# A nanobody against a fungal acyl-CoA-binding protein

The starting design is a 124-residue nanobody that rests all three of its binding loops, CDR1, CDR2 and CDR3, against a largely helical site on an acyl-CoA-binding protein from Dothideomycetes. All structures and outcomes here are computed rather than measured, so they may be mistaken.

Target: MTTSFQKAATDVKNLNSQPSNDELLELYGLYKIANGENIENADKPGMFDLKGKAKYNQWQKFVSEGVTKADAEKKYVELVGSLKQKYGFKG

Starting design: QVQLVESGGGLVQAGGSLRLSCAASRRSLNLYTMAWFRQAPGKEREFVAKISGILSSTTYGDSVKGRFTISRDNAEYLVYLQMDSLKPEDTAVYYCAADDLYRDGTGPEDFEYWGQGTQVTVSS

The predicted pose of the binder on its target:
């Protein structure tokens, strides 16, 4: 896990405004891969758990696109950078 | 750095209700997974409820499911625990906790920030 990724993971908690649900889902999917978590070991959401499905589906989408741990770290850092500009940052 | 302050604890008779509040120092409260834990004397901290930073999804411990409701007001930077149908077994110190918006687990070891706790006593 790179120093840039670690800093981005801290910085995202210091945004001045709340990101959209879609932006939060992207952060989630990228973080799970960058953190080395294996989706095959994750509990699958229940049939009627729509919110759990959204999180799992976003993670699965990145996995199926072939996003590697290194790619996810880069994309996460880039996404946080754009969110800092869009929403403001006090770091 | 998140500071968490619980309030709303007190003495209540069995069958009664109580609402706990947790005030957070961060504007972007939904960027954290927020949880309530409780600890009775001589016991380990027990997971009570959590509300995810993503989509505000909720999870409850088996012993409180159907009786307790966690909710959040991001505009006020508050998390609530509504406790209904209280039992003497619910007597404990209740703690508010926070961790990354990515937190999927329910263990106390997985939460980074903790409040000081508020006492809830349920008399028979």
């Amino acid at each position: 896990m790179t120093t840039s990724f670690q800093k981005a993971a801290t910085d995202v908690k210091n945004l001045n405004s709340q990101p959209s649900n879609d932006e939060l889902l992207e952060l989630y999917g990228l973080y799970k891969i960058a953190n080395g978590e294996n989706i095959e070991n994750a509990d699958k959401p229940g049939m009627f758990d729509l919110k759990g499905k959204a999180k799992y589906n976003q993670w699965q989408k990145f996995v199926s696109e072939g996003v590697t741990k290194a790619d996810a770290e880069k994309k996460y850092v880039e996404l946080v950078g754009s969110l800092k500009q869009k929403y403001g940052f006090k770091g | 750095q998140v500071q968490l302050v619980e309030s709303g604890g007190g003495l209540v008779q069995a069958g009664g209700s109580l609402r706990l509040s947790c005030a957070a120092s961060r504007r972007s409260l939904n960027l954290y997974t927020m949880a309530w834990f409780r600890q009775a004397p001589g016991k380990e901290r027990e997971f009570v409820a959590k509300i995810s930073g993503i989509l505000s999804s909720t999870t409850y411990g088996d012993s409180v499911k159907g009786r307790f409701t966690i909710s959040r007001d991001n505009a006020e930077y508050l998390v609530y625990l509504q406790m209904d149908s209280l039992k003497p077994e619910d007597t404990a110190v209740y703690y508010c906790a926070a961790d990354d918006l990515y937190r999927d687990g329910t263990g106390p070891e997985d939460f980074e920030y903790w409040g000081q706790g508020t006492q809830v006593t349920v008399s028979s």

Residues are numbered sequentially along each chain, not by an antibody scheme. In CDR1, Leu31 and Tyr32 lie against the target's Lys13. In CDR2, Ile54 meets the target's Leu24, Tyr28 and Lys55, while Leu55 meets its Asn21 and Lys51. From CDR3, Tyr102 settles among the target's Leu27, Tyr28, Tyr31 and Tyr76, and Asp104 pairs with its Lys32 and Lys55.

Each new design is made from, and compared with, the best so far, called the working design. Mutations are always in the binder.

## CDR3 and the target's tyrosines

With valine in place of Ser28, glycine in place of Ser56 and aspartate in place of Tyr102, would the binder lose grip on the target?

Prediction: Yes, its grip would loosen, and the starting design is kept. No reliable bound structure emerges. Ser28 and Ser56 had little or no contact with the target, whereas Tyr102 sat among its aromatic rings and hydrogen-bonded to its Tyr76. A short, charged side chain there is the likeliest culprit, though it is not tested alone.

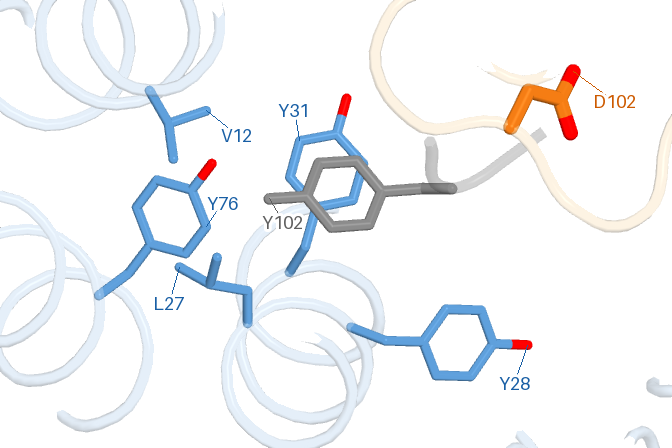
Aspartate in place of Tyr102, overlaid on the earlier pose near the target's Leu27, Tyr28, Tyr31 and Tyr76, with the old side chain gray, the new one orange and target residues blue. Here and below, any dashes link polar atoms that lie close in one sampled model; the text counts only contacts that most of the models share.

What happens to binding with isoleucine in place of Asn30, asparagine in place of Ser56 and histidine in place of Tyr102?

Prediction: Binding probably improves, and this becomes the working design. Ile30 trades a hydrogen bond to the target's Gln18 for packing against it, while position 56 still only grazes the target's Lys51. The smaller His102 gives up the target's Leu27 and Tyr28 but keeps Tyr31 and Tyr76, hydrogen bond included. The binder's Ser57 gains a hydrogen bond to the target's Lys55. The credit cannot be divided among the mutations.

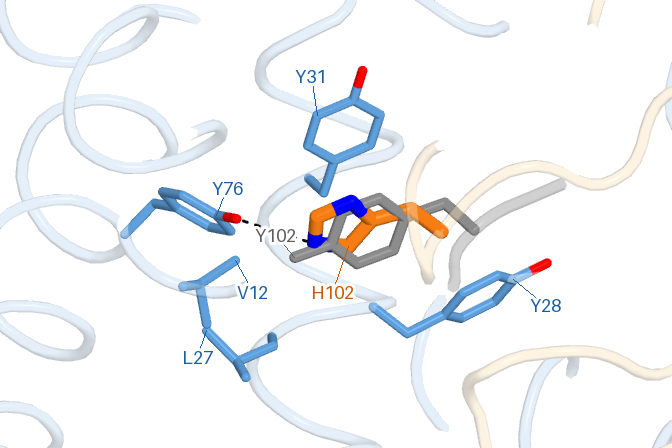
Histidine in place of Tyr102, with the target's Leu27, Tyr28, Tyr31 and Tyr76.

Does glycine in place of Asp99 gain or lose affinity relative to the working design?

Prediction: It gains affinity, and the mutation is carried forward. Neither residue has a lasting contact with the target, but elsewhere in CDR3, Leu101 now leans on the target's Lys13 and Glu112 forms a salt bridge with it. Glycine's flexibility may let the loop settle closer to that lysine.

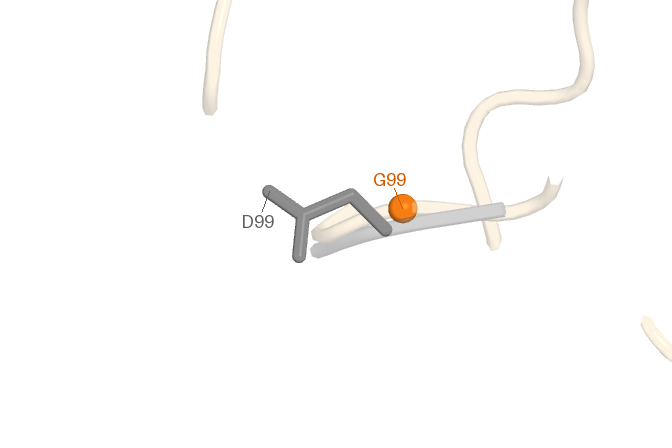
Glycine in place of Asp99, with no target residue near enough to draw.

## Combinations across the loops

Would leucine in place of Ile30, serine in place of Leu55 and tryptophan in place of His102 cost the binder grip?

Prediction: Yes, its grip would loosen greatly, so the mutations are dropped. The binder cannot be placed with confidence. Serine is too small to reproduce leucine's packing against the target's Asn21, Leu25 and Lys51, and tryptophan may crowd its Tyr31 and Tyr76. Leucine is a milder change beside the target's Ser17 and Gln18.

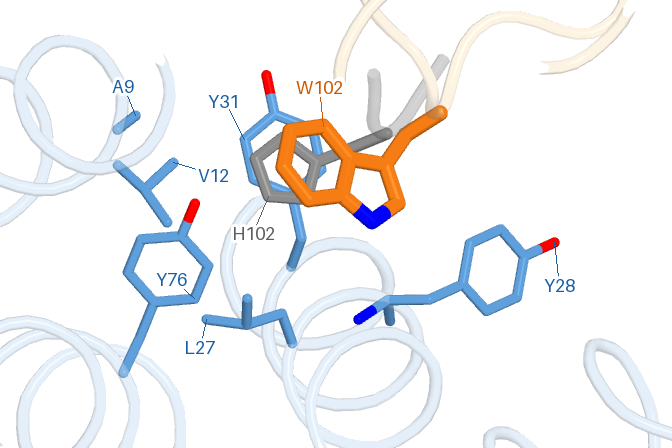
Tryptophan in place of His102, with the target's Ala9, Val12, Tyr31 and Tyr76.

What happens to binding with histidine in place of Arg27, methionine in place of Ile54 and asparagine in place of Asp100?

Prediction: Binding probably deteriorates sharply, and the working design stands. The model finds no dependable complex. Arg27 only brushed the target's Lys90, but Ile54 fitted against its Leu24, Tyr28 and Lys55, and Asp100 formed a salt bridge with its Lys13. Either the more flexible methionine or the lost negative charge could be responsible.

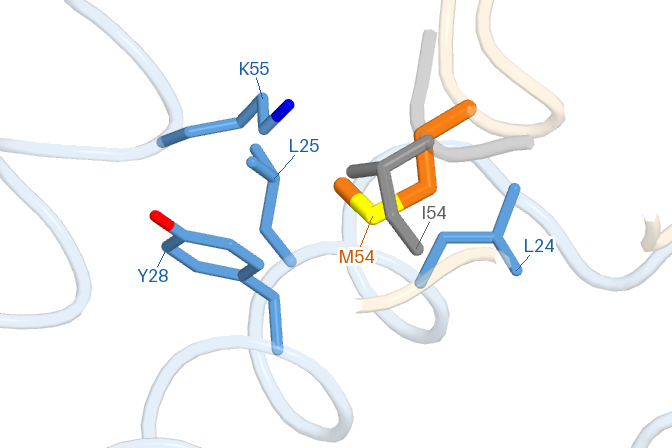
Methionine in place of Ile54, with the target's Leu24, Leu25, Tyr28 and Lys55.

Is affinity gained or lost with glutamate in place of both Tyr32 and Ile54, and tyrosine in place of His102?

Prediction: Much affinity is lost, and none of these is kept. The binder's position again becomes uncertain. Although the target's lysines might seem to invite glutamate, Tyr32 and Ile54 supplied packing, and a charge beside the target's Leu24 and Tyr28 is probably costly. Tyrosine at 102 gave a bound structure in the starting design, so it seems the lesser suspect.

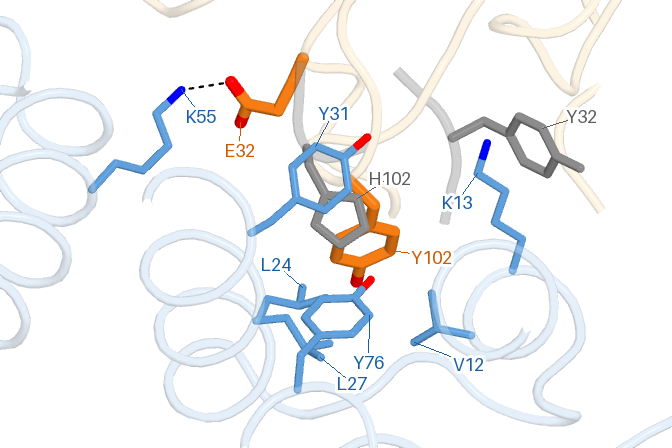
Tyrosine in place of His102 and glutamate in place of Tyr32, with the target's Lys13, Tyr31 and Tyr76.

## Around the target's Lys55 and Lys13

If the binder had glycine in place of Ser52 and valine in place of Glu112, would it lose grip?

Prediction: Yes, its grip would loosen, and both are set aside. In the working design, Ser52 hydrogen-bonds to the target's Lys55 and Glu112 pairs with its Lys13. Neither replacement has a polar side chain or holds on to the target. New hydrogen bonds, from the binder's Asn56 to the target's Lys51 and from its Asn74 to the target's Gln18, apparently fail to compensate.

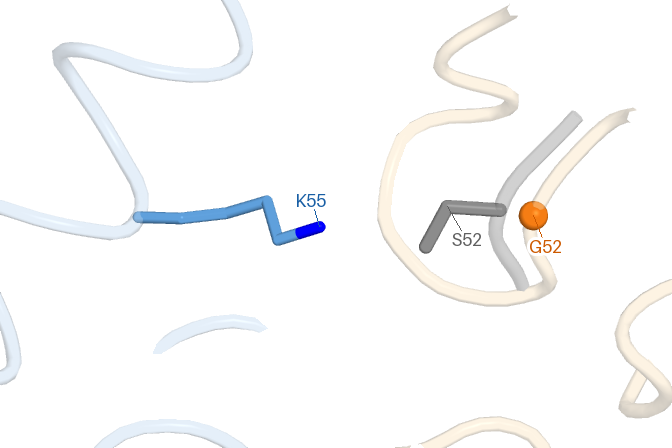
Glycine in place of Ser52, beside the target's Lys55.

What happens to binding with threonine in place of Ser52?

Prediction: Binding probably deteriorates a great deal, so serine stays. Threonine retains a hydroxyl yet hardly reaches the target's Lys55. The binder's Ser57 also loses its bond to that lysine, and His102 gives up packing with the target's Tyr76 while picking up Ala9. The Asn56 and Asn74 bonds reappear. The extra methyl group may shift how the whole binder sits.

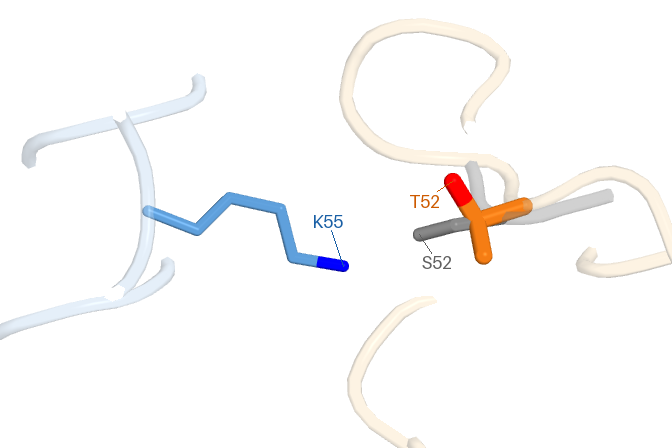
Threonine in place of Ser52, beside the target's Lys55.

Does phenylalanine in place of Leu101 gain or lose affinity?

Prediction: It loses affinity, and leucine is retained. The ring keeps leucine's contact with the target's Lys13 and adds Val12. However, the binder's Leu31 moves from the target's Leu15 to Val12, and Ser52 loses its hydrogen bond while Asn74 gains one. The bulk may disturb neighboring contacts more than it helps.

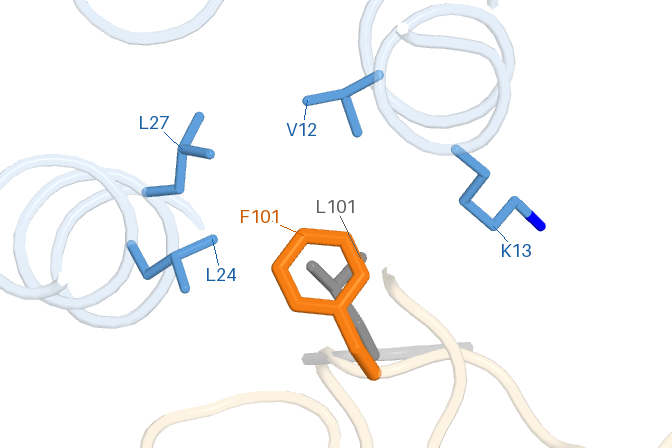
Phenylalanine in place of Leu101, with the target's Val12, Lys13, Leu24 and Leu27.

Would phenylalanine in place of Leu55 and serine in place of Asp100 weaken the binder's grip?

Prediction: Yes, its grip would loosen severely, and the working design is unchanged. No trustworthy arrangement is found. A rigid ring may not fit where leucine lay among the target's Asn21, Leu25 and Lys51, and serine cannot form a salt bridge with its Lys13. Both designs that neutralize Asp100 fare badly, though each carries other mutations.

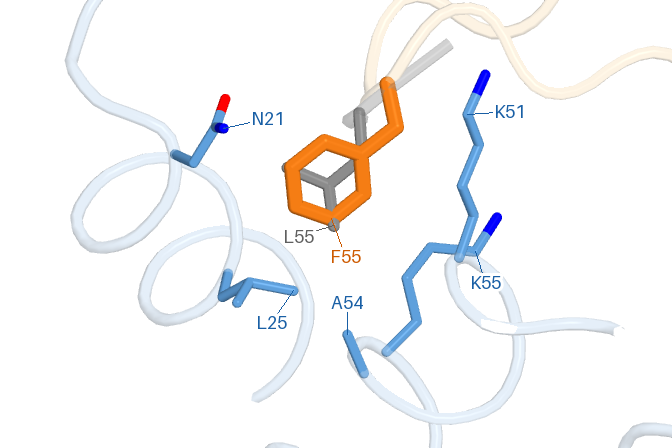
Phenylalanine in place of Leu55, with the target's Asn21, Leu25, Lys51 and Lys55.

What happens to binding with serine in place of Asp104?

Prediction: Binding probably deteriorates steeply, so aspartate stays. Asp104 lay against the target's Tyr28, hydrogen-bonded to it and formed salt bridges with its Lys32 and Lys55. The short, neutral serine keeps none of this. The binder's Ser52 and Leu101 also let go, though Asn56 and Asn74 gain bonds. A negative charge between these lysines appears to anchor CDR3.

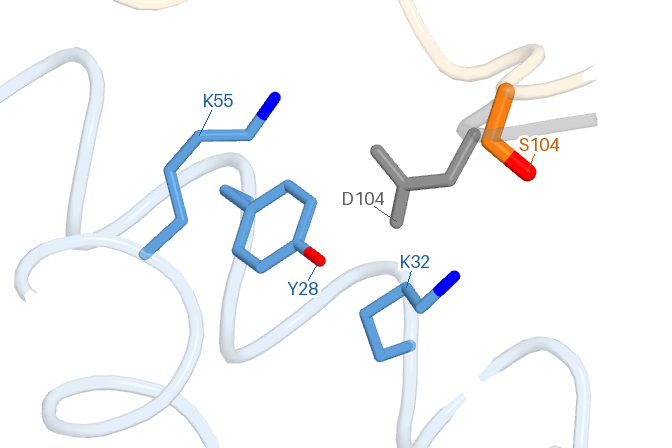
Serine in place of Asp104, with the target's Tyr28, Lys32 and Lys55.

Is affinity gained or lost with arginine in place of Leu55, phenylalanine in place of Asn56 and tyrosine in place of Leu101?

Prediction: A great deal is lost, and the design is discarded. Its bound structure is too uncertain to interpret. Arginine would bring positive charge to a packing position beside the target's Lys51, where Asn56 had only a glancing contact. Tyrosine, next to the target's Lys13, may repeat the crowding suspected for phenylalanine at 101.

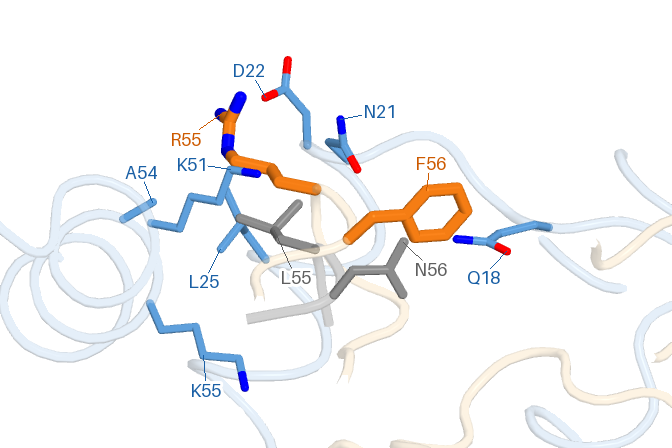
Arginine in place of Leu55 and phenylalanine in place of Asn56, with the target's Asn21, Leu25, Lys51 and Lys55.

With only glutamate in place of Tyr32, would the binder lose grip?

Prediction: Yes, its grip would loosen, and tyrosine is kept. The ring rested against the target's Lys13, whereas glutamate scarcely meets it, and the binder's Glu112 loses its salt bridge there too. With Asp100 and Glu112 already supplying charge, this position seems more useful for covering the lysine's hydrocarbon stem.

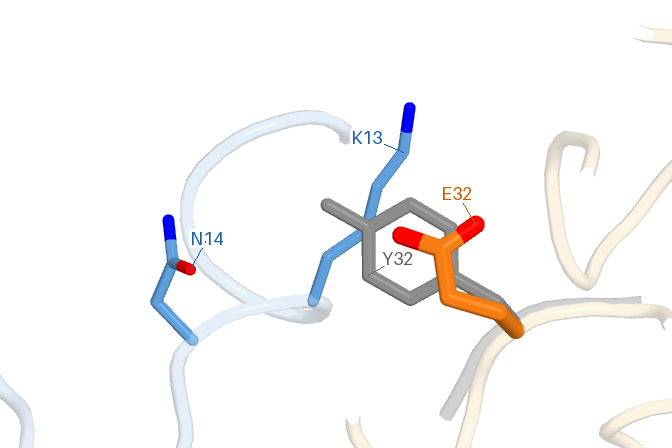
Glutamate in place of Tyr32, with the target's Lys13 and Asn14.

What happens to binding with glutamate in place of Asp104?

Prediction: Binding probably stays level, and the working design keeps aspartate. Glutamate preserves the hydrogen bond to the target's Tyr28 and the salt bridge to its Lys32, but loses the Tyr28 packing and the Lys55 bridge, and approaches the target's like-charged Glu37. The binder's Asn56 and Asn74 gain bonds as Ser52 loses its own. Set beside serine, this suggests that charge matters more than exact length.

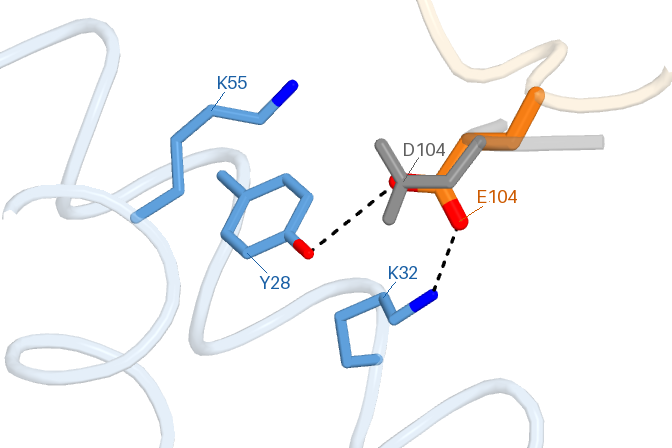
Glutamate in place of Asp104, with the target's Tyr28, Lys32 and Lys55.

## The packing surfaces

Does leucine in place of Ile30, on its own, gain or lose affinity?

Prediction: Neither; affinity is about conserved, and isoleucine remains. Both isomers lie against the target's Ser17 and Gln18, so this loop seems indifferent to their branching. The earlier design containing Leu30 therefore probably suffered from its mutations at 55 or 102.

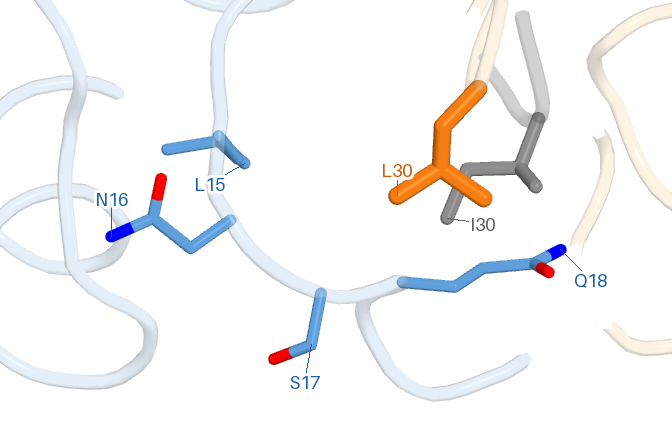
Leucine in place of Ile30, with the target's Leu15, Asn16, Ser17 and Gln18.

Would isoleucine in place of Leu55 and asparagine in place of Arg103 cost the binder grip?

Prediction: No, its grip would tighten, and this becomes the working design. Ile55 keeps leucine's contacts with the target's Asn21, Leu25 and Lys51, including the backbone hydrogen bond to Lys51, and also reaches Leu24 and Lys55. Arg103 only skimmed the target's Tyr31 and Asn35, and asparagine makes no lasting contact. Broader packing is a plausible cause, but removing a positive charge near a lysine-rich site may also help.

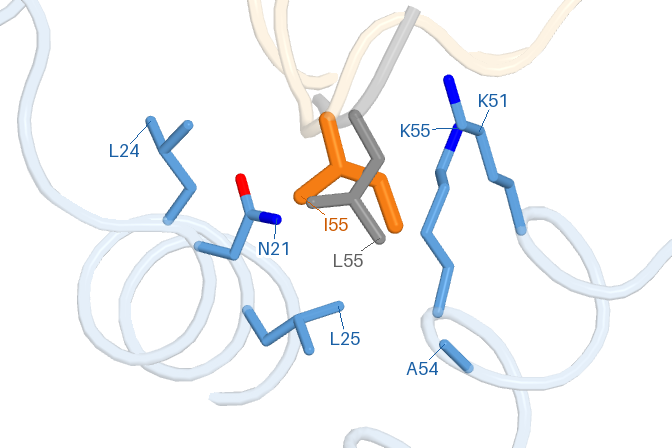
Isoleucine in place of Leu55, with the target's Asn21, Leu24, Leu25, Lys51 and Lys55.

What happens to binding with phenylalanine in place of His102?

Prediction: Binding probably deteriorates drastically, so histidine stays. No convincing complex forms. Histidine nestled against the target's Tyr31 and Tyr76 and hydrogen-bonded to the latter, a bond the original tyrosine also made and phenylalanine cannot. The site seems to need a ring with a suitably placed polar group.

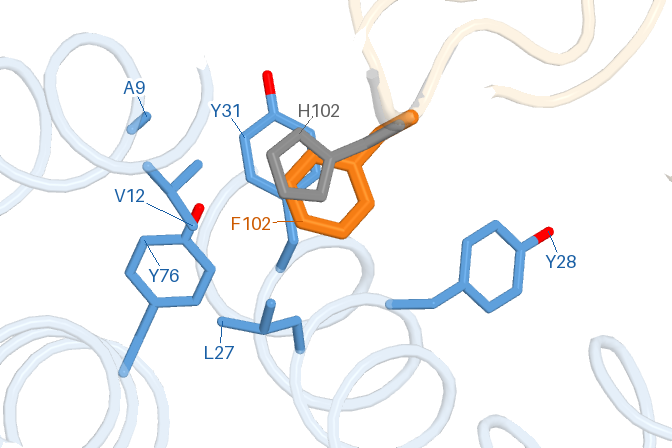
Phenylalanine in place of His102, overlaid on the earlier pose near the target's Leu27, Tyr28, Tyr31 and Tyr76.

Is affinity gained or lost with glutamine in place of Leu31 and threonine in place of Ile54?

Prediction: Affinity is lost, and neither mutation is kept. Gln31 still meets the target's Lys13 and bonds to the backbone of its Ser17, but gives up Leu15 and Pro19. Thr54 keeps isoleucine's partners and adds the target's Leu25, while His102 picks up its Leu27. The contacts alone do not settle the cause, but both mutations put polar groups against largely nonpolar surfaces.

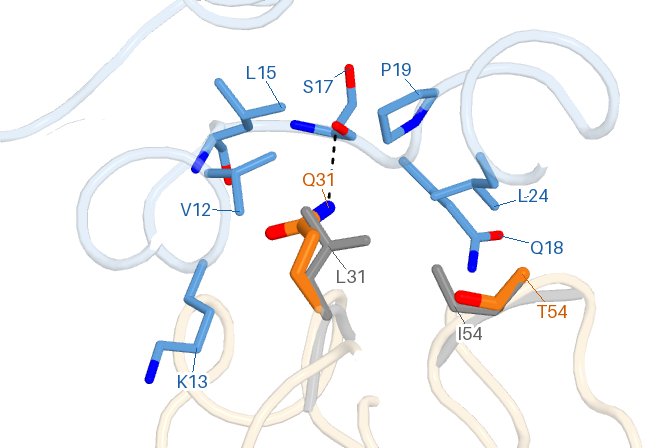
Glutamine in place of Leu31 and threonine in place of Ile54, with the target's Lys13, Leu15, Ser17, Pro19 and Leu24.

## What the target wants

The best design overall differs from the start by Ile30, Ile55, Asn56, Gly99, His102 and Asn103. It is predicted to bind far better, with a confidently modelled interface.

Final design: QVQLVESGGGLVQAGGSLRLSCAASRRSLILYTMAWFRQAPGKEREFVAKISGIINSTTYGDSVKGRFTISRDNAEYLVYLQMDSLKPEDTAVYYCAAGDLHNDGTGPEDFEYWGQGTQVTVSS

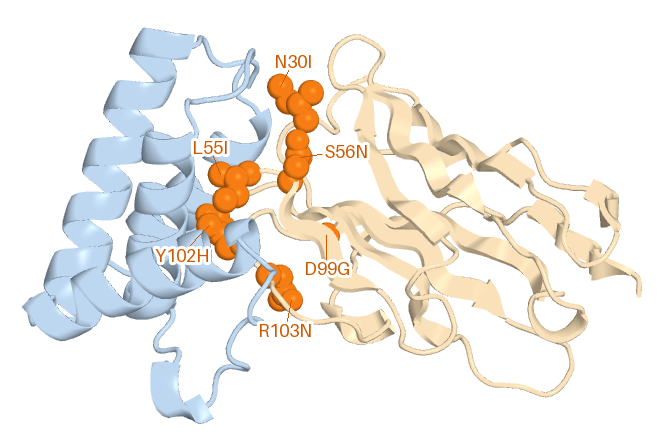
The whole final complex, with the target pale blue, the binder pale orange and side chains that differ from the start as orange spheres.

In CDR3, the predictions favor a compact, hydrogen-bonding ring at 102, facing the target's Tyr31 and Tyr76, and an acidic residue at 104, facing its Tyr28, Lys32 and Lys55. Glycine at 99 appears to help indirectly. Around the target's Lys13, they favor packing from Leu31, Tyr32 and Leu101, with negative charge from Asp100 and Glu112, although neither acid is tested alone.

In CDR2, they favor branched hydrophobic side chains at 54 and 55, against the target's Leu24, Leu25 and Tyr28, with small serines at 52 and 57 bonding to its Lys55. Position 30 accepts either isoleucine or leucine.

The clearest things to avoid, on these predictions, are threonine at 52, phenylalanine at 101 or 102, glutamate at 32 and loss of the charge at 104. Polar or bulky replacements at 31, 54 and 55 also look unfavorable, though that evidence comes only from combined mutations.